# Substitutions in a nanobody against ribonuclease P protein

The target is the ribonuclease P protein component from Bellilinea.

Target sequence: MKRKFRLRRSNDFKRVRQSGKSFTHPFVVLSVLSNEEGQLRIGITASKAVGSAVDRNRAKRRLRAVVDGLLPRMQAGWDVVLIARKPVLTADFEDLTQSVLELLTRAHVIVENGTRFDDRA

Starting nanobody, numbered sequentially along the chain: QVQLVESGGGVVQTGDSLMLSCTVSGHISSKAALGWFRQTPRKQREFVAAINRKFGFTIYGNSVKGRFTVSRDNAKNMVYLRMNSLKPEDTAVYFCAVAKNLLNFLYGPSSIDYWGQGTQVTVSS

This is the structural model for those sequences.
Amino acid sequence: MKRKFRLRRSNDFKRVRQSGKSFTHPFVVLSVLSNEEGQLRIGITASKAVGSAVDRNRAKRRLRAVVDGLLPRMQAGWDVVLIARKPVLTADFEDLTQSVLELLTRAHVIVENGTRFDDRA
Amino acid sequence: QVQLVESGGGVVQTGDSLMLSCTVSGHISSKAALGWFRQTPRKQREFVAAINRKFGFTIYGNSVKGRFTVSRDNAKNMVYLRMNSLKPEDTAVYFCAVAKNLLNFLYGPSSIDYWGQGTQVTVSS
């Protein structure tokens, strides 16, 4: 995931989780908050219930790969936090992708009809 | 060979509800997505709603979100579209569609593997 799309600070993660709107799935929790900068910024973390640091890093890596495939469909103006839950470790990758797509669509982050975000940000 | 047969179209009044059905015959992947597009004479086919077979995840077009519900019955190989609070701008030919996954519905009509013949929905004032 390109550096320009990263939420970097723990305080930014906390702000989005506390002030944003959340959507839950067995694989992942999504929190979104609109931003005035008009950019798309994405943070990925793992719940403590996922397990060891090795397991949490693996779960984050799997979600990052999912997000990388969806970036062309995500619109600007959102801070987005994804929180991996334990089933991410063993879930089929296409199933993870479709679950994240469903949550992003419910959150109004998905751009319809194929316009790539990174060509416009 | 995959075939799609729609039913349930018709003429209704503004504010009415209508349910479309589509029967899928033939083999489709458990990872496939089923859904609906619609078309008016002056426009390209517009995405309406889709559901994946495996988990029942749904996506909706912005113009129908909150009013329409897509559902499926995997045992019967059917997909449904319940349309509530219908408006004259919902008047269109509605097409059942099958694609490899949900993302293909967002890519547009060229990414659809199979189409039905369409059923007319007309919403009068």

All structures and binding effects described here are computational predictions, not measurements.

## N52L and T58V

What happens when two polar CDR2 residues in the starting design, our first template, become hydrophobic?

Prediction: Affinity is lower. In the template, N52 hydrogen-bonds to and packs against target Q98, while T58 grazes target E102. Leucine and valine have no side-chain hydrogen-bonding groups to offer these polar partners. The mutant cannot be placed reliably on the target, and either substitution could be responsible.

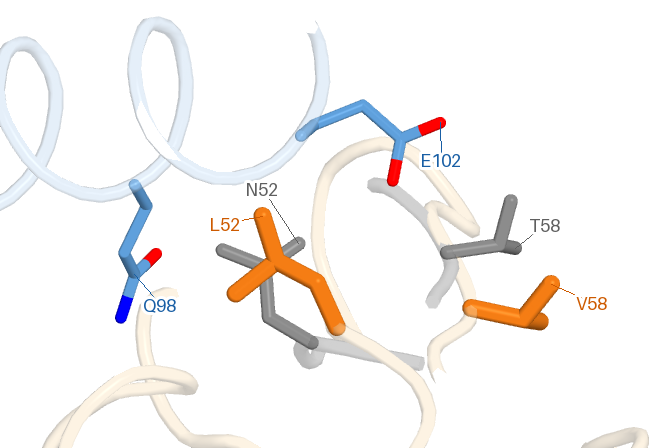
N52L and T58V near target Q98 and E102, with old side chains in gray, new ones in orange and target residues in blue. Each close-up shows one of several predicted models, with close polar atoms joined by dashes; the discussion ignores those that don't recur across predictions.

## N101D

How does a negative charge fare at this CDR3 position?

Prediction: N101D weakens binding. The original asparagine lightly touches target E94 and Q98. Aspartate is about the same size, but would plausibly be repelled by E94. No dependable bound structure emerges.

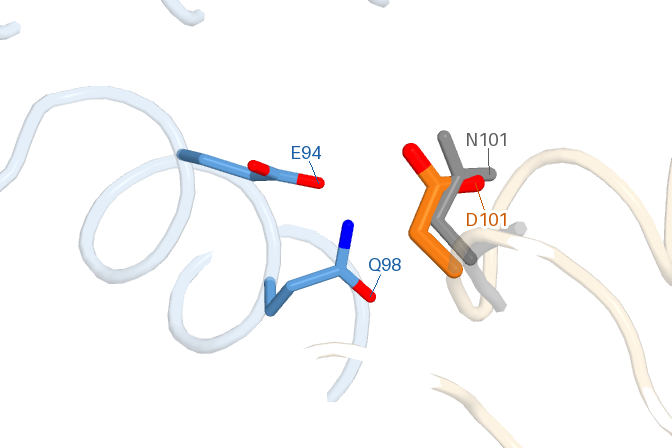
N101D with target E94 and Q98.

## F55N and I59Q

Can amides stand in for two hydrophobic residues of CDR2?

Prediction: The pair is computed to be unfavorable. Binder F55 rests against target D95, and binder I59 against target T105. Amides may cover these surfaces less well, but the mutant's placement is uncertain and the two effects cannot be separated.

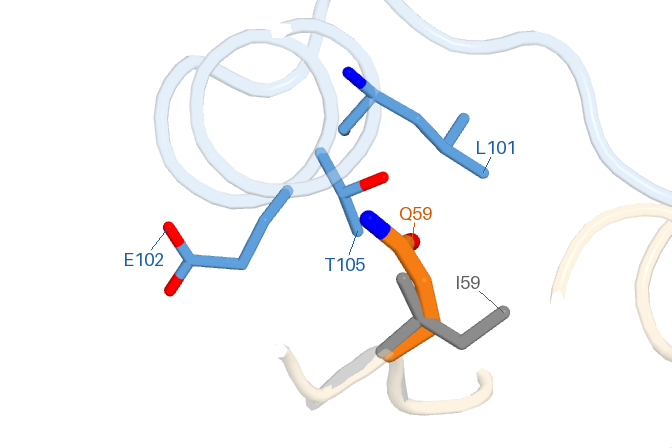
I59Q laid onto the template's pose, with target L101, E102 and T105.

## F55L and F57T

What if both CDR2 phenylalanines lose their rings?

Prediction: This mutant is inferior by the score. While F55 packs on target D95, F57 reaches four target residues: H25, Q98, S99 and E102. Threonine is probably too small to span that patch, although F55L may also contribute. The model finds no convincing binding arrangement.

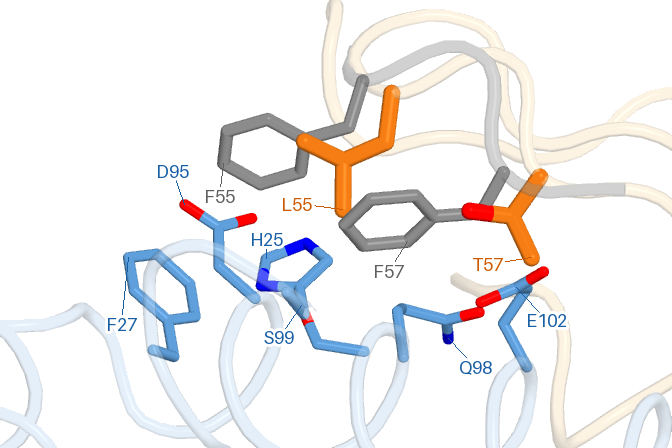
F55L and F57T with target H25, F27, D95, Q98, S99 and E102.

## F57I

Can isoleucine do the job of this CDR2 phenylalanine?

Prediction: Affinity falls, and the complex is no longer modelled with confidence. Isoleucine keeps the hydrophobic character but replaces a flat ring with a shorter, branched chain. This suggests that the patch around target H25 and Q98 needs the ring's shape and reach.

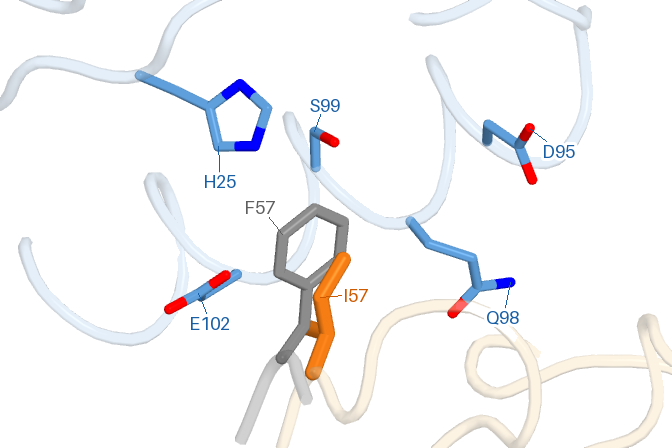
F57I with target H25, D95, Q98, S99 and E102.

## F55E

What does an acidic side chain do at CDR2 position 55?

Prediction: F55E is computed to be unfavorable. Phenylalanine lies against target D95, so glutamate would bring two carboxylates together. Repulsion is a reasonable explanation, though there is no reliable structure of the mutant complex to check it against.

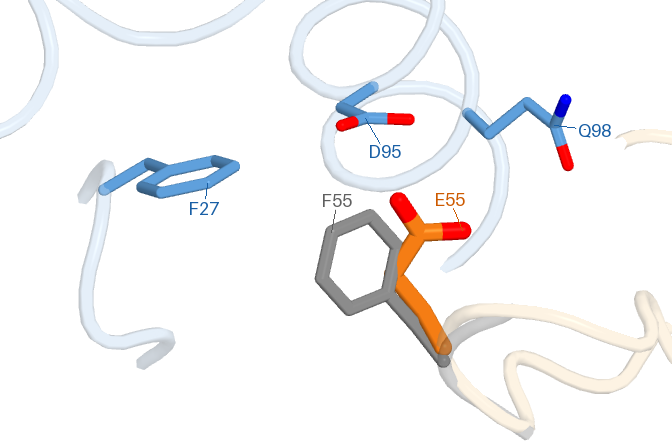
F55E laid onto the template's pose, with target F27, D95 and Q98.

## Y107D

What comes of trading a CDR3 tyrosine for aspartate?

Prediction: Y107D strengthens binding. Tyrosine packs against target R73, whereas aspartate forms a salt bridge with it, and that charge pairing likely drives the gain. Elsewhere, binder L103 now packs on R73 and binder N62 gains a hydrogen bond to target E112, while binder N52 loses its hydrogen bond and packing with target Q98. This mutant becomes the template.

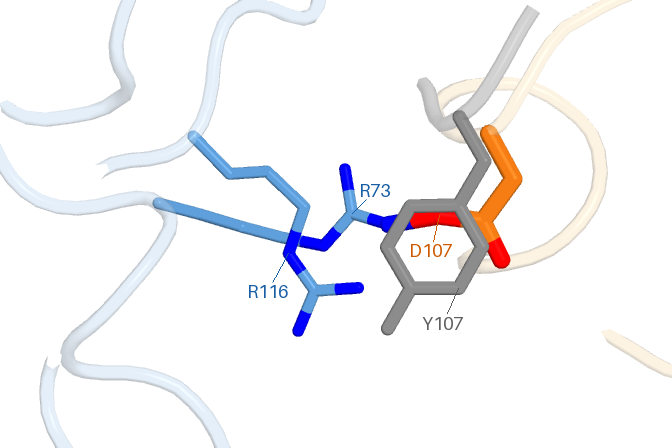
Y107D with target R73 and R116.

## N52L

How does this CDR2 substitution fare by itself in the Y107D template?

Prediction: Affinity is much lower. N52 now only brushes target Q98, yet leucine leaves the nanobody without a credible placement. So faint a contact does not explain the drop. Asparagine may help shape the loop, which would also fit the earlier result with T58V.

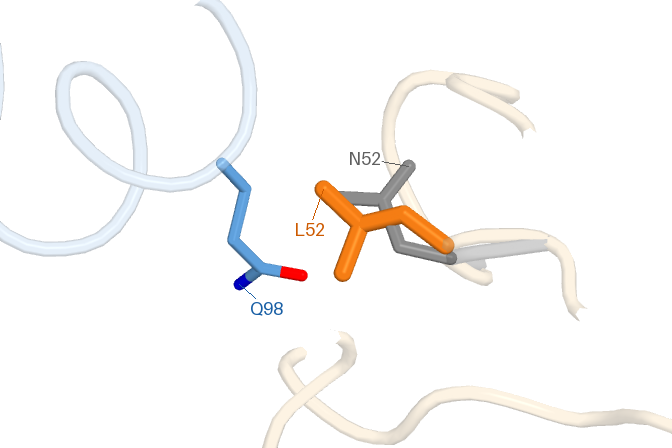
N52L laid onto the template's pose, with target Q98.

## L102Y

Is there room for an aromatic ring at CDR3 position 102?

Prediction: The mutant is inferior by the score. Binder L102 packs on target Q98 and hydrogen-bonds to it through the backbone. With tyrosine, the nanobody sits differently and the ring packs on target F93 instead. The larger side chain may not fit the original site.

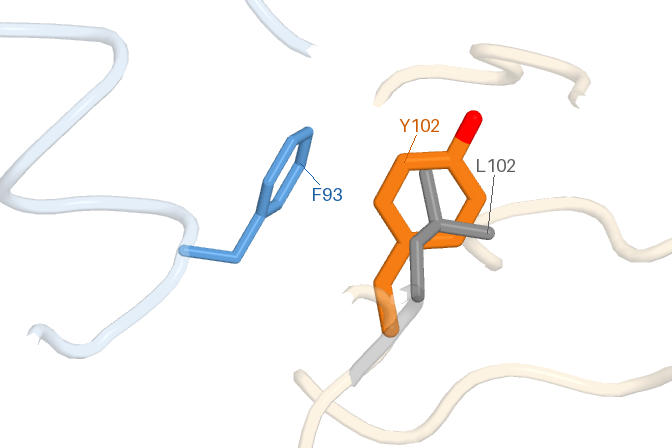
L102Y and target F93, with the old binder laid onto the new pose.

## F57Q

Would a polar side chain suit CDR2 position 57?

Prediction: F57Q weakens binding sharply. In this template, the ring touches target F27 as well as H25, Q98, S99 and E102. Glutamine could in principle hydrogen-bond with several of these, but no trustworthy complex results. The ring's broad face appears to matter more.

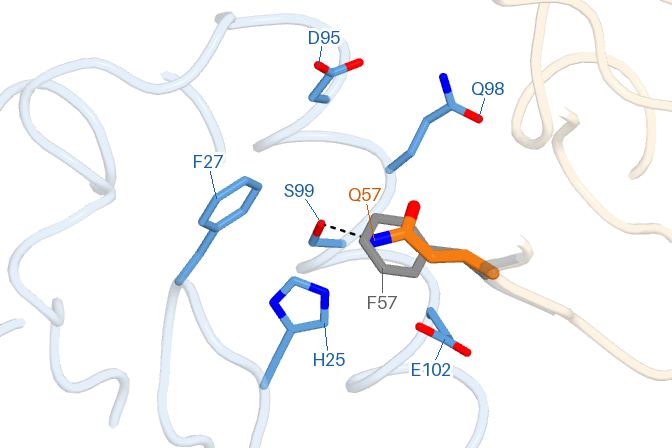
F57Q with target H25, F27, D95, Q98, S99 and E102.

## F57V

And a small hydrophobic side chain at the same position?

Prediction: Affinity is far lower, with the binding arrangement again unresolved. Valine is even smaller than isoleucine and is unlikely to reach all of the ring's partners, from target H25 and F27 across to E102.

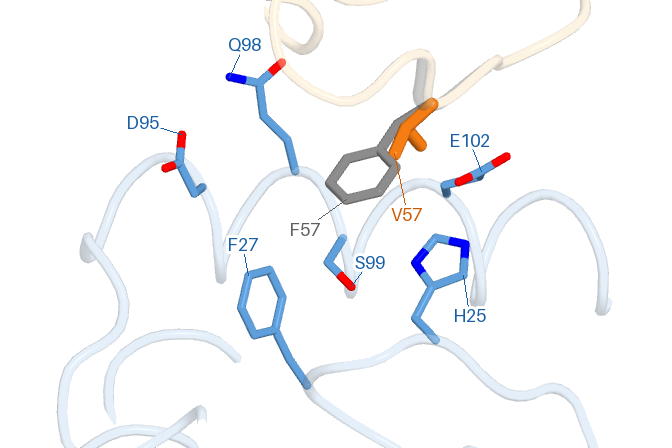
F57V laid onto the template's pose, with target H25, F27, D95, Q98, S99 and E102.

## N101I and L102T

What if two CDR3 neighbors swap polar and hydrophobic character?

Prediction: The combination is computed to be unfavorable. Binder I101 packs on target E94 and Q98, which asparagine only skims. T102 hydrogen-bonds to Q98 but lacks leucine's packing there.

The nanobody also shifts. Its K31 gains packing on target D92 and D95, and its F57 on target L101. In exchange, binder K54, F55 and F57 lose packing on target D95, F27 and H25, respectively. The new contacts apparently do not make up for this looser CDR2 fit.

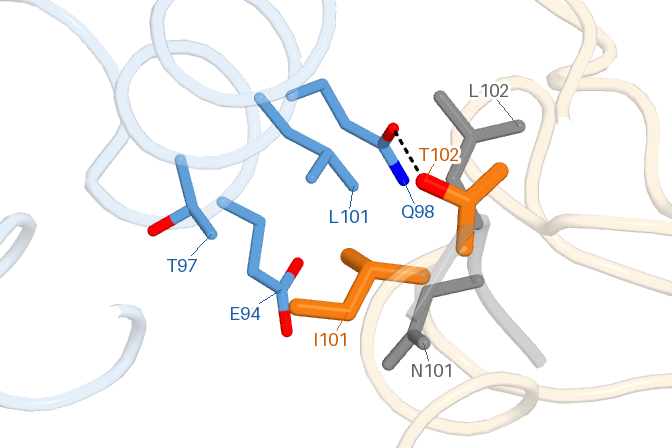
N101I and L102T with target E94, T97, Q98 and L101.

## K54R and L102V

How do two conservative substitutions, in CDR2 and CDR3, fare together?

Prediction: They weaken binding greatly. Binder K54 packs against target D95 and forms a salt bridge with it, while binder L102 holds target Q98. Arginine keeps the charge but changes its geometry, and valine has less reach than leucine. Either could account for the loss of a well-defined complex.

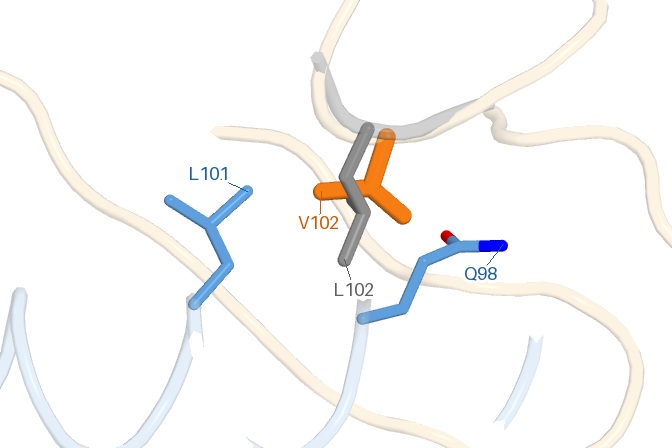
L102V laid onto the template's pose, with target Q98 and L101.

## F55M

What does methionine do at CDR2 position 55?

Prediction: Affinity is higher. Phenylalanine packs on target F27 and D95, whereas methionine touches them only lightly, and binder N62 loses a hydrogen bond to target E112. These contacts do not explain the gain, though a flexible, uncharged chain may be easier to accommodate here. F55M joins Y107D in the template.

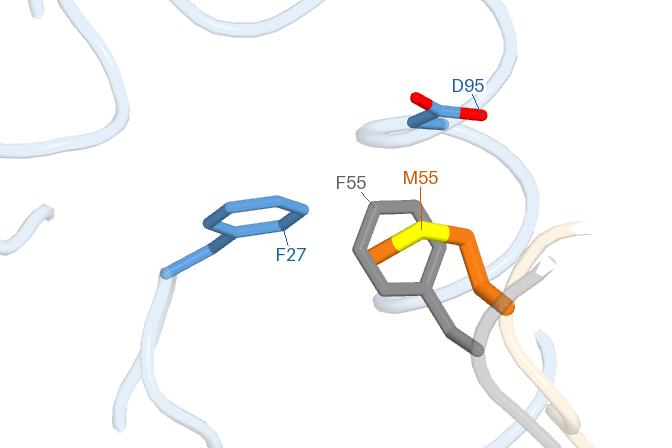
F55M with target F27 and D95.

## K31N and L106V

What follows from removing a CDR1 charge and shortening a CDR3 leucine?

Prediction: The mutant is superior by the score. Binder N31 packs on target E94, which lysine scarcely reaches in the template. V106 keeps leucine's packing on target L101 and I110 and adds a backbone-to-backbone hydrogen bond with target N113. The shorter side chain may let the two backbones approach, but either substitution could supply the gain. Both are carried forward.

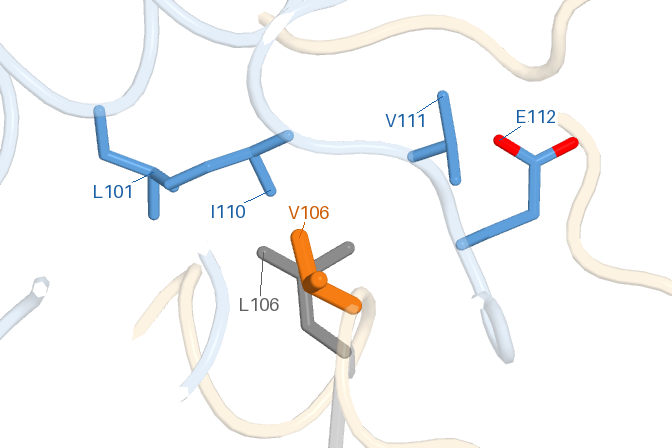
L106V with target L101, I110, V111 and E112.

## F57M and D107P

What is the effect of methionine at CDR2 position 57 with proline in CDR3?

Prediction: The pair is computed to be strongly unfavorable, and its placement is uncertain. It removes the ring that packs on target H25, D95, Q98, S99 and E102, along with the carboxylate that forms salt bridges with target R73 and R116. Proline also restricts the backbone. The cost cannot be divided between the two substitutions.

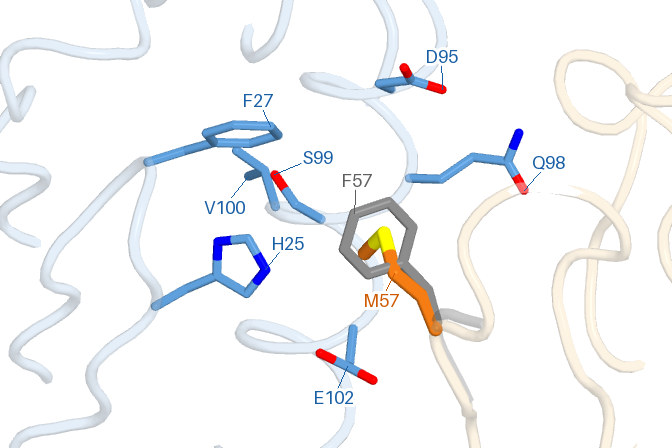
F57M laid onto the template's pose, with target H25, F27, D95, Q98, S99, V100 and E102.

## N104G and S110E

What happens when CDR3 gains a glycine and a glutamate?

Prediction: Binding strengthens. Neither position makes a steady target contact before or after, and binder T58 loses a hydrogen bond to target E102, so the contacts leave the result unexplained. Loop conformation or longer-range electrostatics might play a part. Both substitutions are kept.

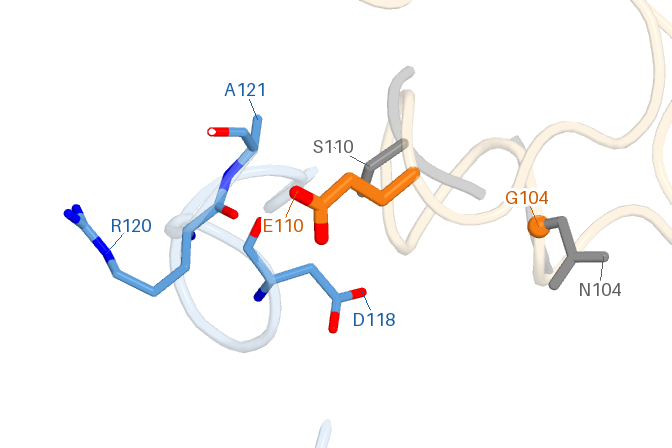
N104G and S110E with target D118, R120 and A121.

## The resulting design

The best design overall carries K31N, F55M, N104G, L106V, D107 in place of Y107, and S110E. Its predicted affinity is far higher than that of the starting nanobody, and its interface is modelled with confidence.

Final sequence: QVQLVESGGGVVQTGDSLMLSCTVSGHISSNAALGWFRQTPRKQREFVAAINRKMGFTIYGNSVKGRFTVSRDNAKNMVYLRMNSLKPEDTAVYFCAVAKNLLGFVDGPESIDYWGQGTQVTVSS

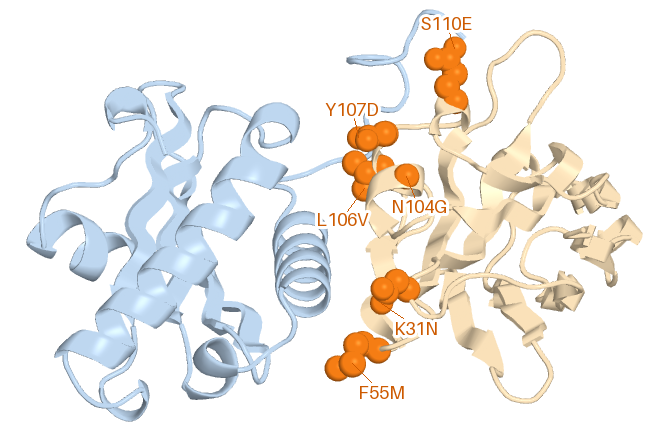
The final complex, with the target in pale blue, the binder in pale orange and the side chains that differ from the start as orange spheres.

## What this target wants from a binder

The predictions favor a binder that covers the target helix running from E94 to T105. In CDR2, that means phenylalanine at 57, spread across target H25, Q98, S99 and E102, with asparagine kept at 52. Binder K54 supplies a positive charge for target D95, and methionine is preferred to phenylalanine beside it at 55. The backbone of binder T58 hydrogen-bonds to target E102 in the final model, and binder I59 packs on target T105.

In CDR3, the clearest preference is aspartate at 107, opposite target R73. Binder N101 hydrogen-bonds to target E94, and binder L102 holds target Q98 through packing and a backbone hydrogen bond. Binder L103 provides hydrophobic contact with target L70, R73 and L101, while V106 packs on the same L101 and pairs its backbone with target N113. Framework residues F47, N62 and K65 extend the interface to the target loop bearing H108 and E112, though none of them is varied here.

The predictions argue against acidic residues at binder positions 55 and 101, near the target's own carboxylates, and against leucine at 52 or tyrosine at 102. Most consistently, they disfavor giving up the ring at 57: every mutant that replaces it has lower predicted affinity.